The target is a protein annotated as a peroxiredoxin from Betaproteobacteria, and the binder is a nanobody.

Target sequence: MTPARGGLALMVWSCGPGDAERAATPFVVAQAAAALDLEVEMLFTARSVHWLLAAQQGTKLGFGSEQLPVRDYLQACADAGVRILACSQALAARGLGRDALASQCAGLGGTVAFVERTQDPRWRALVF

Starting nanobody: QVQLVESGGGLVQAGDSLRVSCAGSGFPFDFLALGWFRQAPGKEREFVASIIVVGKTKYADSVRGRFTISRDNAESMMYLQMNSLKPEDTAVYYCAAHLLFGVPRRSPDDYHYWGQGTQVTVSS

Backbone model:
């Protein structure tokens, strides 16, 4: 039995507060992949875990003057079936646990699981 | 800012076909998820059809098989081909767009930009 669809794993690590365009880009790519019927997983790590915090859901992202709250990006990805994961190590480094995460986050993830995706021939991986 | 302008509405007989168009400007059109909504007098705005960037579509049950949504990103145009029109299709038709396009959307609350509407009237 073989999965019918391929997958796209996105590691998001390089964007933090204050870079609305850079932060929006992985969400746009994830939505495009889901629209093409790929299985999609996003792992937010390092300072990028900021974008998954419940307290940050009102912060705006986007291109130029077309800005939306990050909660809209999170919700659109979740509605499309994208699994949004927060790196447990990145949260712990900030004194945070699962309770700090936005409701659209599917759970915790880590680098071992991401590397496993890179070794699976049905998956591709992108780093942002 | 995204701007949307509908055209092509008019008066037709039941059973006729009509194509309405939506011209977009002010943002790269190929980044927009698009939809058609309609509103009859005294009723709420209702979903007709939607199309996302990669061409996936969704239709209201009342128009499935009769209406076809399409887009031409190079010309910044969206179209609604309406065949086998019925008097109950009489409404103002609105073009709508939003920036978040993972799935086609049915709720008006999901759309951030709207045109002014074009009247379609189908007589018996």
């Amino acid at each position: 039995m073989t999965p019918a669809r391929g997958g796209l794993a996105l590691m998001v690590w390089s964007c933090g507060p204050g870079d609305a365009e850079r932060a929006a880009t992985p969400f746009v790519v994830a939505q495009a992949a889901a629209a093409l019927d790929l299985e999609v997983e996003m792992l937010f790590t390092a300072r990028s875990v900021h974008w998954l915090l419940a307290a940050q859901q009102g912060t705006k992202l986007g291109f130029g003057s077309e800005q939306l709250p990050v909660r809209d990006y999170l919700q659109a990805c979740a509605d499309a079936g994208v699994r949004i994961l927060a790196c447990s190590q990145a949260l712990a480094a900030r004194g945070l646990g699962r309770d700090a995460l936005a409701s659209q986050c599917a759970g915790l993830g880590g680098t071992v699981a991401f590397v496993e995706r890179t070794q699976d021939p049905r998956w591709r991986a992108l780093v942002f | 800012q995204v701007q949307l302008v509908e055209s092509g509405g008019g008066l037709v007989q039941a059973g006729d076909s009509l194509r309405v168009s939506c011209a977009g400007s002010g943002f790269p059109f190929d980044f927009l998820a698009l939809g058609w909504f309609r509103q009859a007098p005294g009723k709420e705005r209702e979903f007709v059809a939607s199309i996302i960037v990669v061409g996936k579509t969704k239709y209201a049950d009342s128009v499935r098989g009769r209406f076809t949504i399409s887009r031409d990103n190079a010309e910044s145009m969206m179209y609604l081909q309406m065949n086998s029109l019925k008097p109950e299709d009489t409404a103002v038709y609105y073009c709508a767009a939003h920036l978040l396009f993972g799935v086609p959307r049915r709720s008006p609350d999901d759309y951030h930009y709207w045109g002014q509407g074009t009247q379609v009237t189908v007589s018996s």

The target's site is mostly helical. One stretch supplies Val28, Gln31, Ala32, Ala34, Ala35 and Leu36, and another supplies Asp72, Tyr73, Ala76 and Ala80. Strand residues Phe63, Glu66 and Leu68 and loop residues Asp37 and Ser65 complete a largely nonpolar surface dotted with acidic groups.

Numbering runs sequentially along each chain, without an antibody scheme. Nothing here is measured; structures and outcomes alike are predictions.

## Trial 1: Neighbours in CDR3

Q: What does V103A+P104L do to the starting nanobody?

A: It is predicted to weaken binding, so the start remains the parent sequence, the best design so far. Binder Val103 rests against target Ala80, while Pro104 has no steady contact. The variant cannot be placed reliably on the target. Losing proline may loosen the loop, but neither edit is tested alone here.

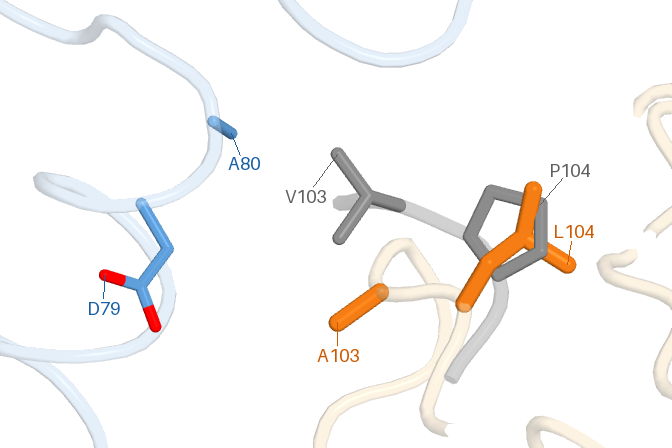
V103A+P104L near target Asp79 and Ala80, with old side chains gray, new ones orange and target residues blue. Here and below, any dashes link polar atoms that lie close in one sampled model; the text follows the consensus of the predictions, so the two can differ.

## Trial 2: Side-chain size in two loops

Q: How does V54L+G102M+V103A+H112N fare?

A: Predicted affinity falls, and the edits are dropped. In the parent sequence, Val54 meets target Ala35 and Leu36, Val103 meets Ala80, and His112 meets Leu68. Binder Gly102 grazes target Gln31, Ala35 and Ala80, so methionine might crowd that space, though no dependable model of the new complex confirms this.

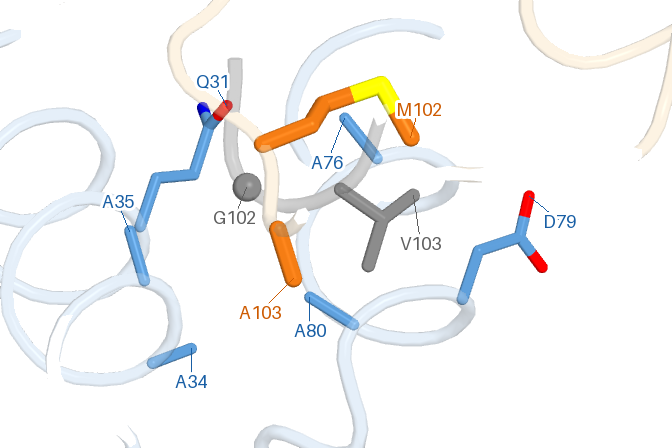
G102M+V103A beside target Gln31, Ala35, Ala76 and Ala80.

## Trial 3: Hydroxyl groups

Q: What follows from V54T+L100Y?

A: The pair is predicted to impair binding and is not kept. Binder Leu100 nestles among target Gln31, Leu68, Asp72, Tyr73 and Ala76, where tyrosine may be too bulky. Threonine adds polarity at a position facing target Ala35 and Leu36. Either could matter, as the new contacts are uncertain.

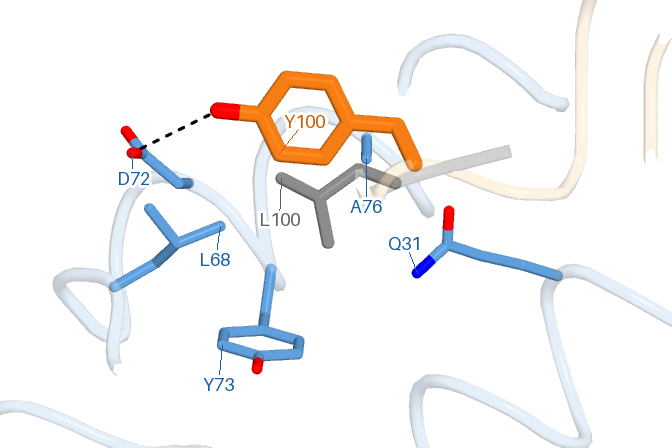
L100Y among target Gln31, Leu68, Asp72, Tyr73 and Ala76.

## Trial 4: CDR2 and a glycine

Q: What is the effect of I52V+V54N+K56R+G102A?

A: Predicted affinity falls, leaving the parent sequence in place. Binder Ile52, Val54 and Gly102 all lie by target Ala35, while Lys56 hydrogen-bonds to its backbone and forms a salt bridge with target Asp37. Arginine keeps the charge but changes the geometry, and asparagine may suit a nonpolar patch poorly. With no clear binding arrangement, the cause stays open.

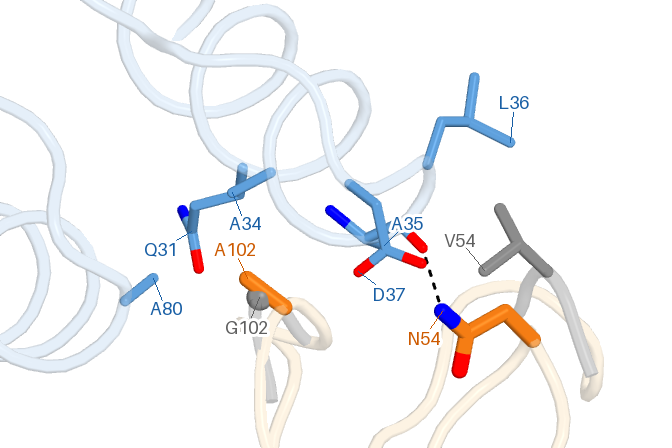
V54N+G102A with target Gln31, Ala35, Leu36 and Asp37.

## Trial 5: The periphery

Q: What happens with F31M+D110E?

A: Predicted affinity holds about level, and the parent sequence stays. Neither original residue contacts the target steadily. Binder Met31 now brushes target Val28, and Glu110 comes near the like-charged target Asp79, with little apparent net effect.

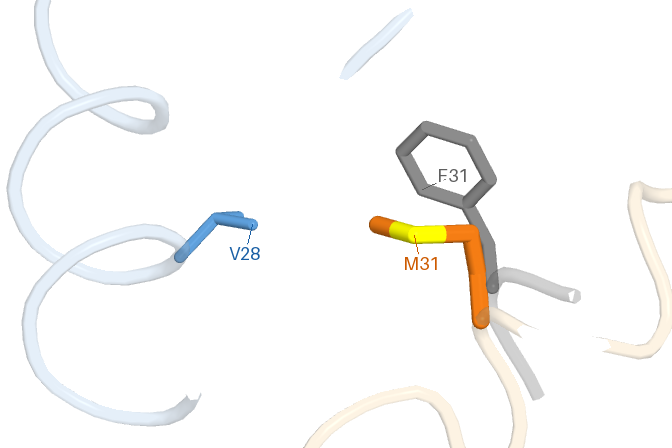
F31M beside target Val28.

## Trial 6: Longer side chains

Q: How does the design respond to L100M+V103R?

A: Binding is predicted to weaken, so both edits are discarded. Flexible methionine replaces the binder's well-surrounded Leu100, and a long, charged arginine replaces the valine against target Ala80. Either might disturb the fit, but the variant's position is unresolved.

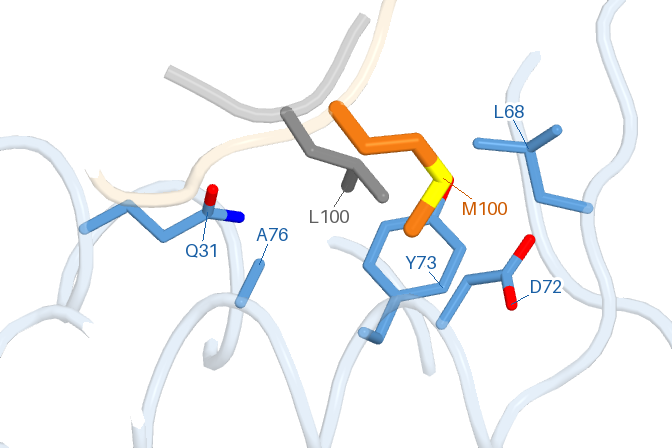
L100M overlaid on the parent sequence's pose, with target Gln31, Leu68 and Tyr73.

## Trial 7: Leucine to valine

Q: What does L100V do alone?

A: It is predicted to impair binding, and Leu100 stays. Valine is also hydrophobic, but it is shorter and branches nearer the backbone. The new contacts cannot be trusted, yet valine plausibly lacks the reach to span target Gln31, Leu68 and Tyr73. A need for leucine's shape would also fit the tyrosine and methionine variants.

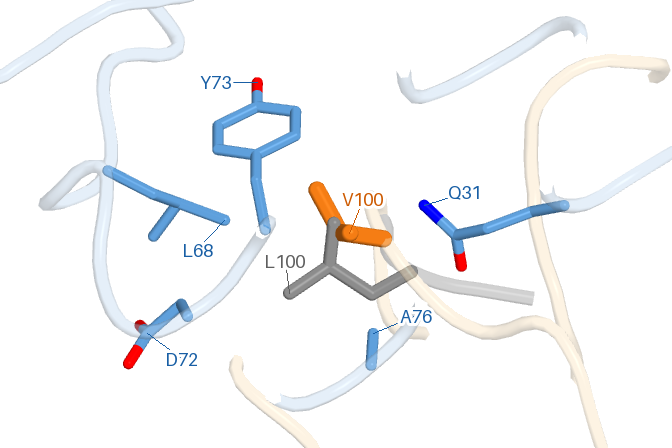
L100V among target Gln31, Leu68, Asp72, Tyr73 and Ala76.

## Trial 8: Lysine to methionine

Q: What comes of K56M?

A: Predicted affinity falls, so the binder keeps Lys56. Methionine is similarly slender but can neither pair with target Asp37 nor donate a side-chain hydrogen bond to the Ala35 backbone. No reliable complex emerges, which suggests that lysine's charged tip helps position CDR2.

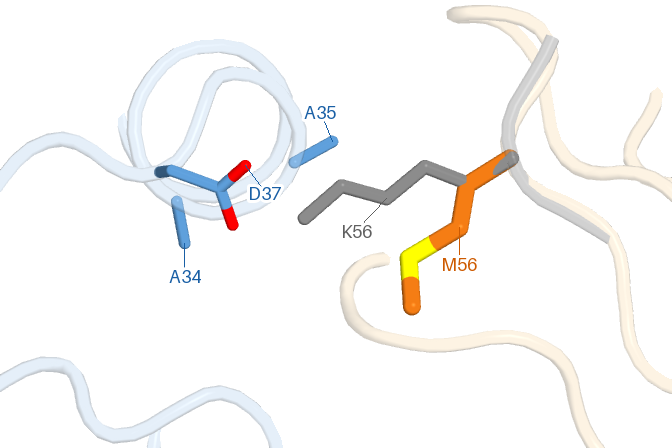
K56M overlaid on the parent sequence's pose, with target Ala34, Ala35 and Asp37.

## Trial 9: CDR1 and CDR3

Q: How does P28I+G102A+D110E+Y113H fare?

A: The set is predicted to improve binding and becomes the parent sequence. Where glycine only skimmed the surface, binder Ala102 lies against target Gln31 and hydrogen-bonds to it through the backbone. His113 retains a hydrogen bond to target Glu66 and adds packing there. Ile28 and Glu110 have no steady contact, and binder Arg105 loses its packing against target Asp79 but keeps the salt bridge. Ala102 and His113 are plausible contributors, though no edit is isolated and G102A also appeared in trial 4.

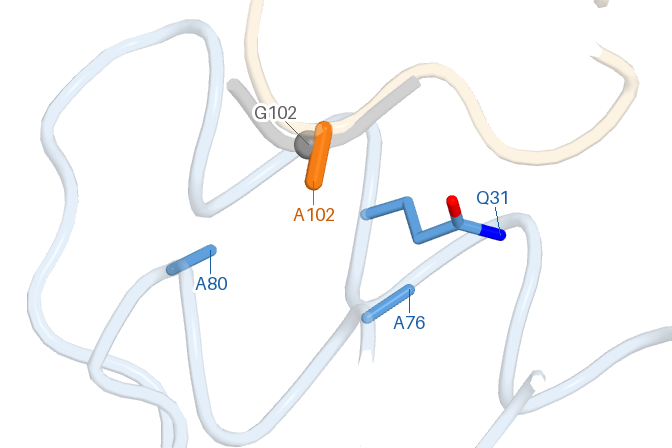
G102A with target Gln31, Ala76 and Ala80.

## Trial 10: Position 31

Q: What does F31M do in this new setting?

A: Predicted binding is essentially unchanged, and Phe31 is retained. By now binder Phe31 touches target Val28, while methionine reaches both Val28 and Phe63. Either hydrophobic side chain seems to serve.

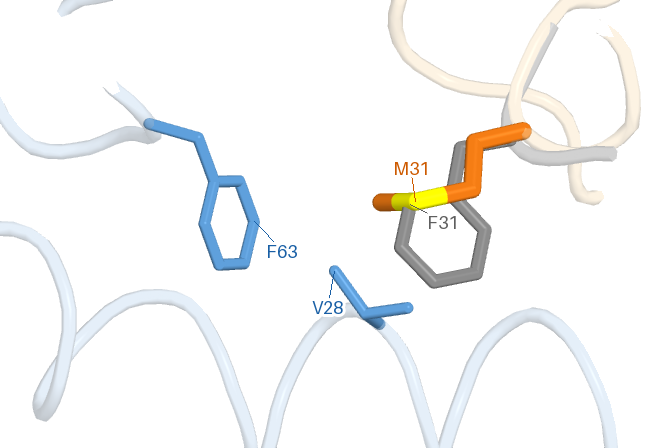
F31M beside target Val28 and Phe63.

## Trial 11: Charge and bulk

Q: What results from K56A+L99F+V103I+R105Q?

A: Predicted affinity falls sharply, and the set is rejected. It removes the charges that pair with target Asp37 and Asp79. It also enlarges binder Leu99, which faces target Glu66 and Leu68, and Val103, which faces Ala80. The variant has no credible placement. Trial 8 makes the loss of Lys56 a likely part of the cause.

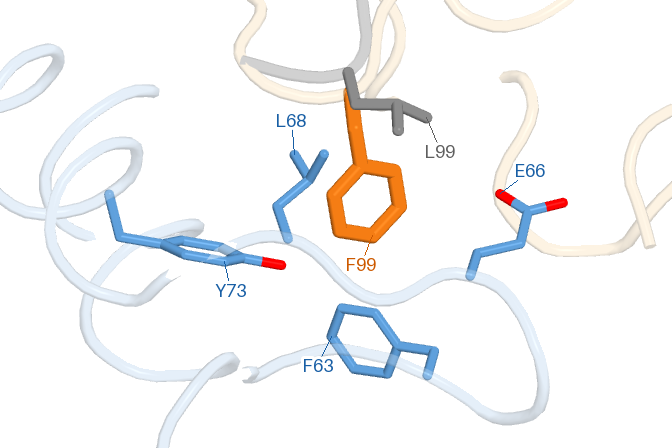
L99F with target Phe63, Glu66, Leu68 and Tyr73.

## Trial 12: Two tyrosines

Q: What is the effect of F27Y+R105Y?

A: Predicted affinity rises, and both edits join the parent sequence. Binder Phe27 has by now lost its initial contact with target Glu66, whereas Tyr27 lies against both Phe63 and Glu66. Tyr105 gives up the salt bridge to target Asp79 and only grazes Ala76. The added CDR1 packing may explain the gain, but the two effects cannot be separated.

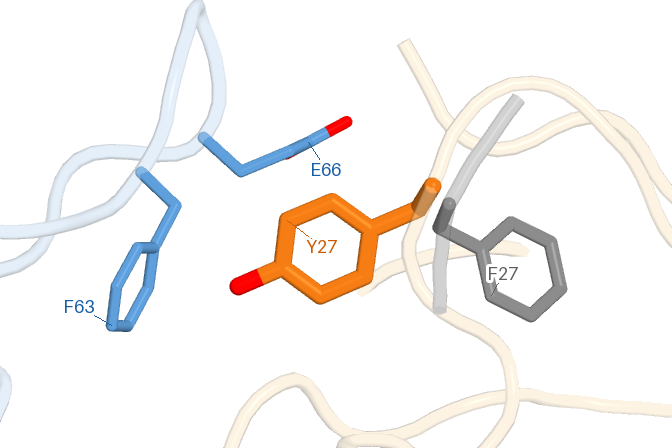
F27Y beside target Phe63 and Glu66.

## Trial 13: Valine to alanine

Q: What happens with V103A alone?

A: It is predicted to strengthen binding and is carried forward. Binder Val103 touches target Ala80, while Ala103 has no steady partner, so the contacts do not explain the gain. The losses in trials 1 and 2 may reflect the accompanying edits or the earlier parent sequence.

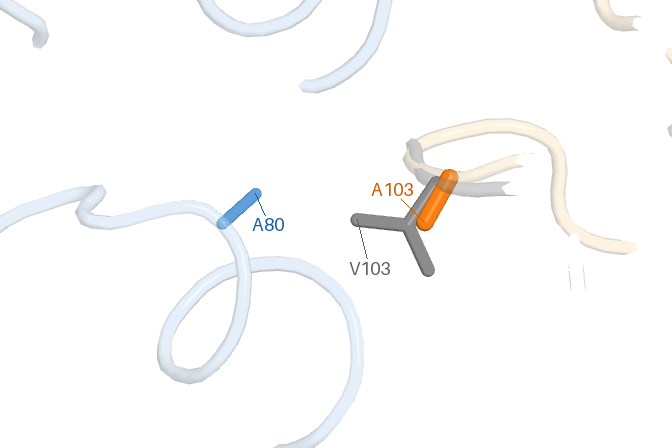
V103A near target Ala80.

## Trial 14: Phenylalanine to alanine

Q: How does the design respond to F101A?

A: Binding is predicted to weaken greatly, so Phe101 stays. This binder residue covers target Val28, Gln31 and Ala32, and its backbone hydrogen-bonds to Gln31. Alanine holds none of these contacts, and neighbouring Leu100 loses touch with Gln31 too. The ring probably helps seat this part of CDR3 on the helix.

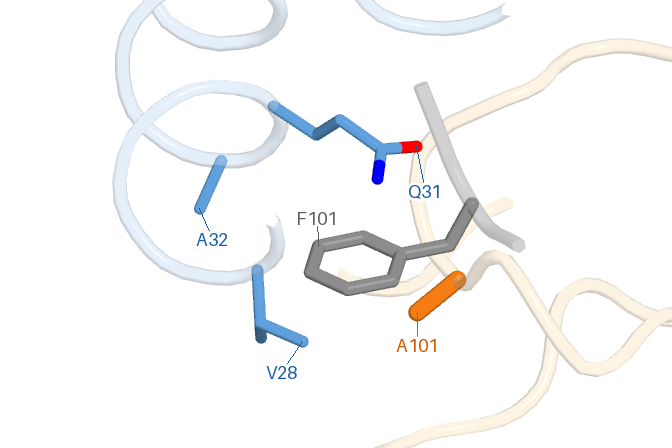
F101A with target Val28, Gln31 and Ala32.

## Trial 15: Two CDR3 rings

Q: What follows from F101Y+H112L?

A: Predicted affinity falls steeply, and neither edit is kept. Tyrosine adds a hydroxyl that may fit badly by nonpolar target Val28 and Ala32, while leucine replaces the histidine ring against target Leu68. The resulting complex is too uncertain to show which matters more.

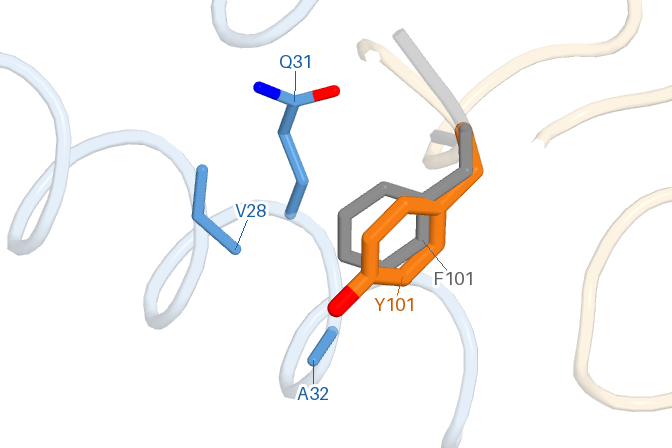
F101Y with target Val28, Gln31 and Ala32.

## Trial 16: Two aliphatic positions

Q: What does V54I+L99R do?

A: It is predicted to impair binding severely, and the parent sequence stands. Arginine at binder position 99 could in principle pair with target Glu66, but it may sacrifice leucine's nonpolar fit against Leu68. Isoleucine adds bulk by target Ala35 and Leu36. Without a trustworthy bound structure, both explanations are tentative.

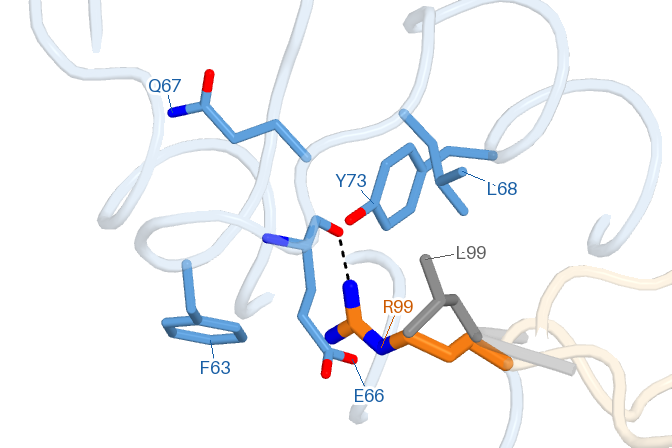
L99R with target Phe63, Glu66, Leu68 and Tyr73.

## The resulting design

The best design comes from trial 13 and carries F27Y+P28I+G102A+V103A+R105Y+D110E+Y113H. Its predicted binding is far better than the start's, with moderate confidence in the modelled interface.

Final nanobody: QVQLVESGGGLVQAGDSLRVSCAGSGYIFDFLALGWFRQAPGKEREFVASIIVVGKTKYADSVRGRFTISRDNAESMMYLQMNSLKPEDTAVYYCAAHLLFAAPYRSPDEYHHWGQGTQVTVSS

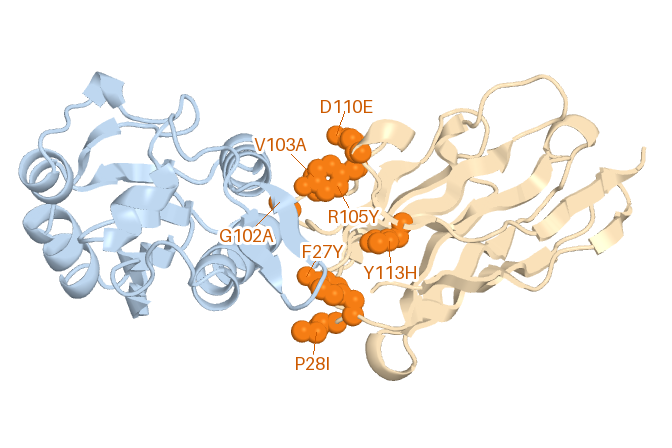
The final complex, with the target pale blue, the binder pale orange and side chains that differ from the start as orange spheres.

## What this target wants

The predictions favor a hydrophobic CDR3 core: Leu99 against target Glu66 and Leu68, Leu100 between Gln31 and Tyr73, and Phe101 over Val28 and Ala32. In CDR2 they favor compact Val54 by target Leu36 and positively charged Lys56 at Asp37. Single edits support Lys56, Leu100 and Phe101, while the case for Val54 and Leu99 rests on combinations.

Around this core, the favored binder has small alanines at 102 and 103, Tyr27 and His113 by target Glu66, His112 on Leu68, and phenylalanine or methionine at 31. The salt bridge to target Asp79 appears dispensable. The predictions argue against neutralizing Lys56, shortening Leu100 or removing the Phe101 ring and, less firmly, against adding bulk or polarity at binder positions 54 and 99 to 101.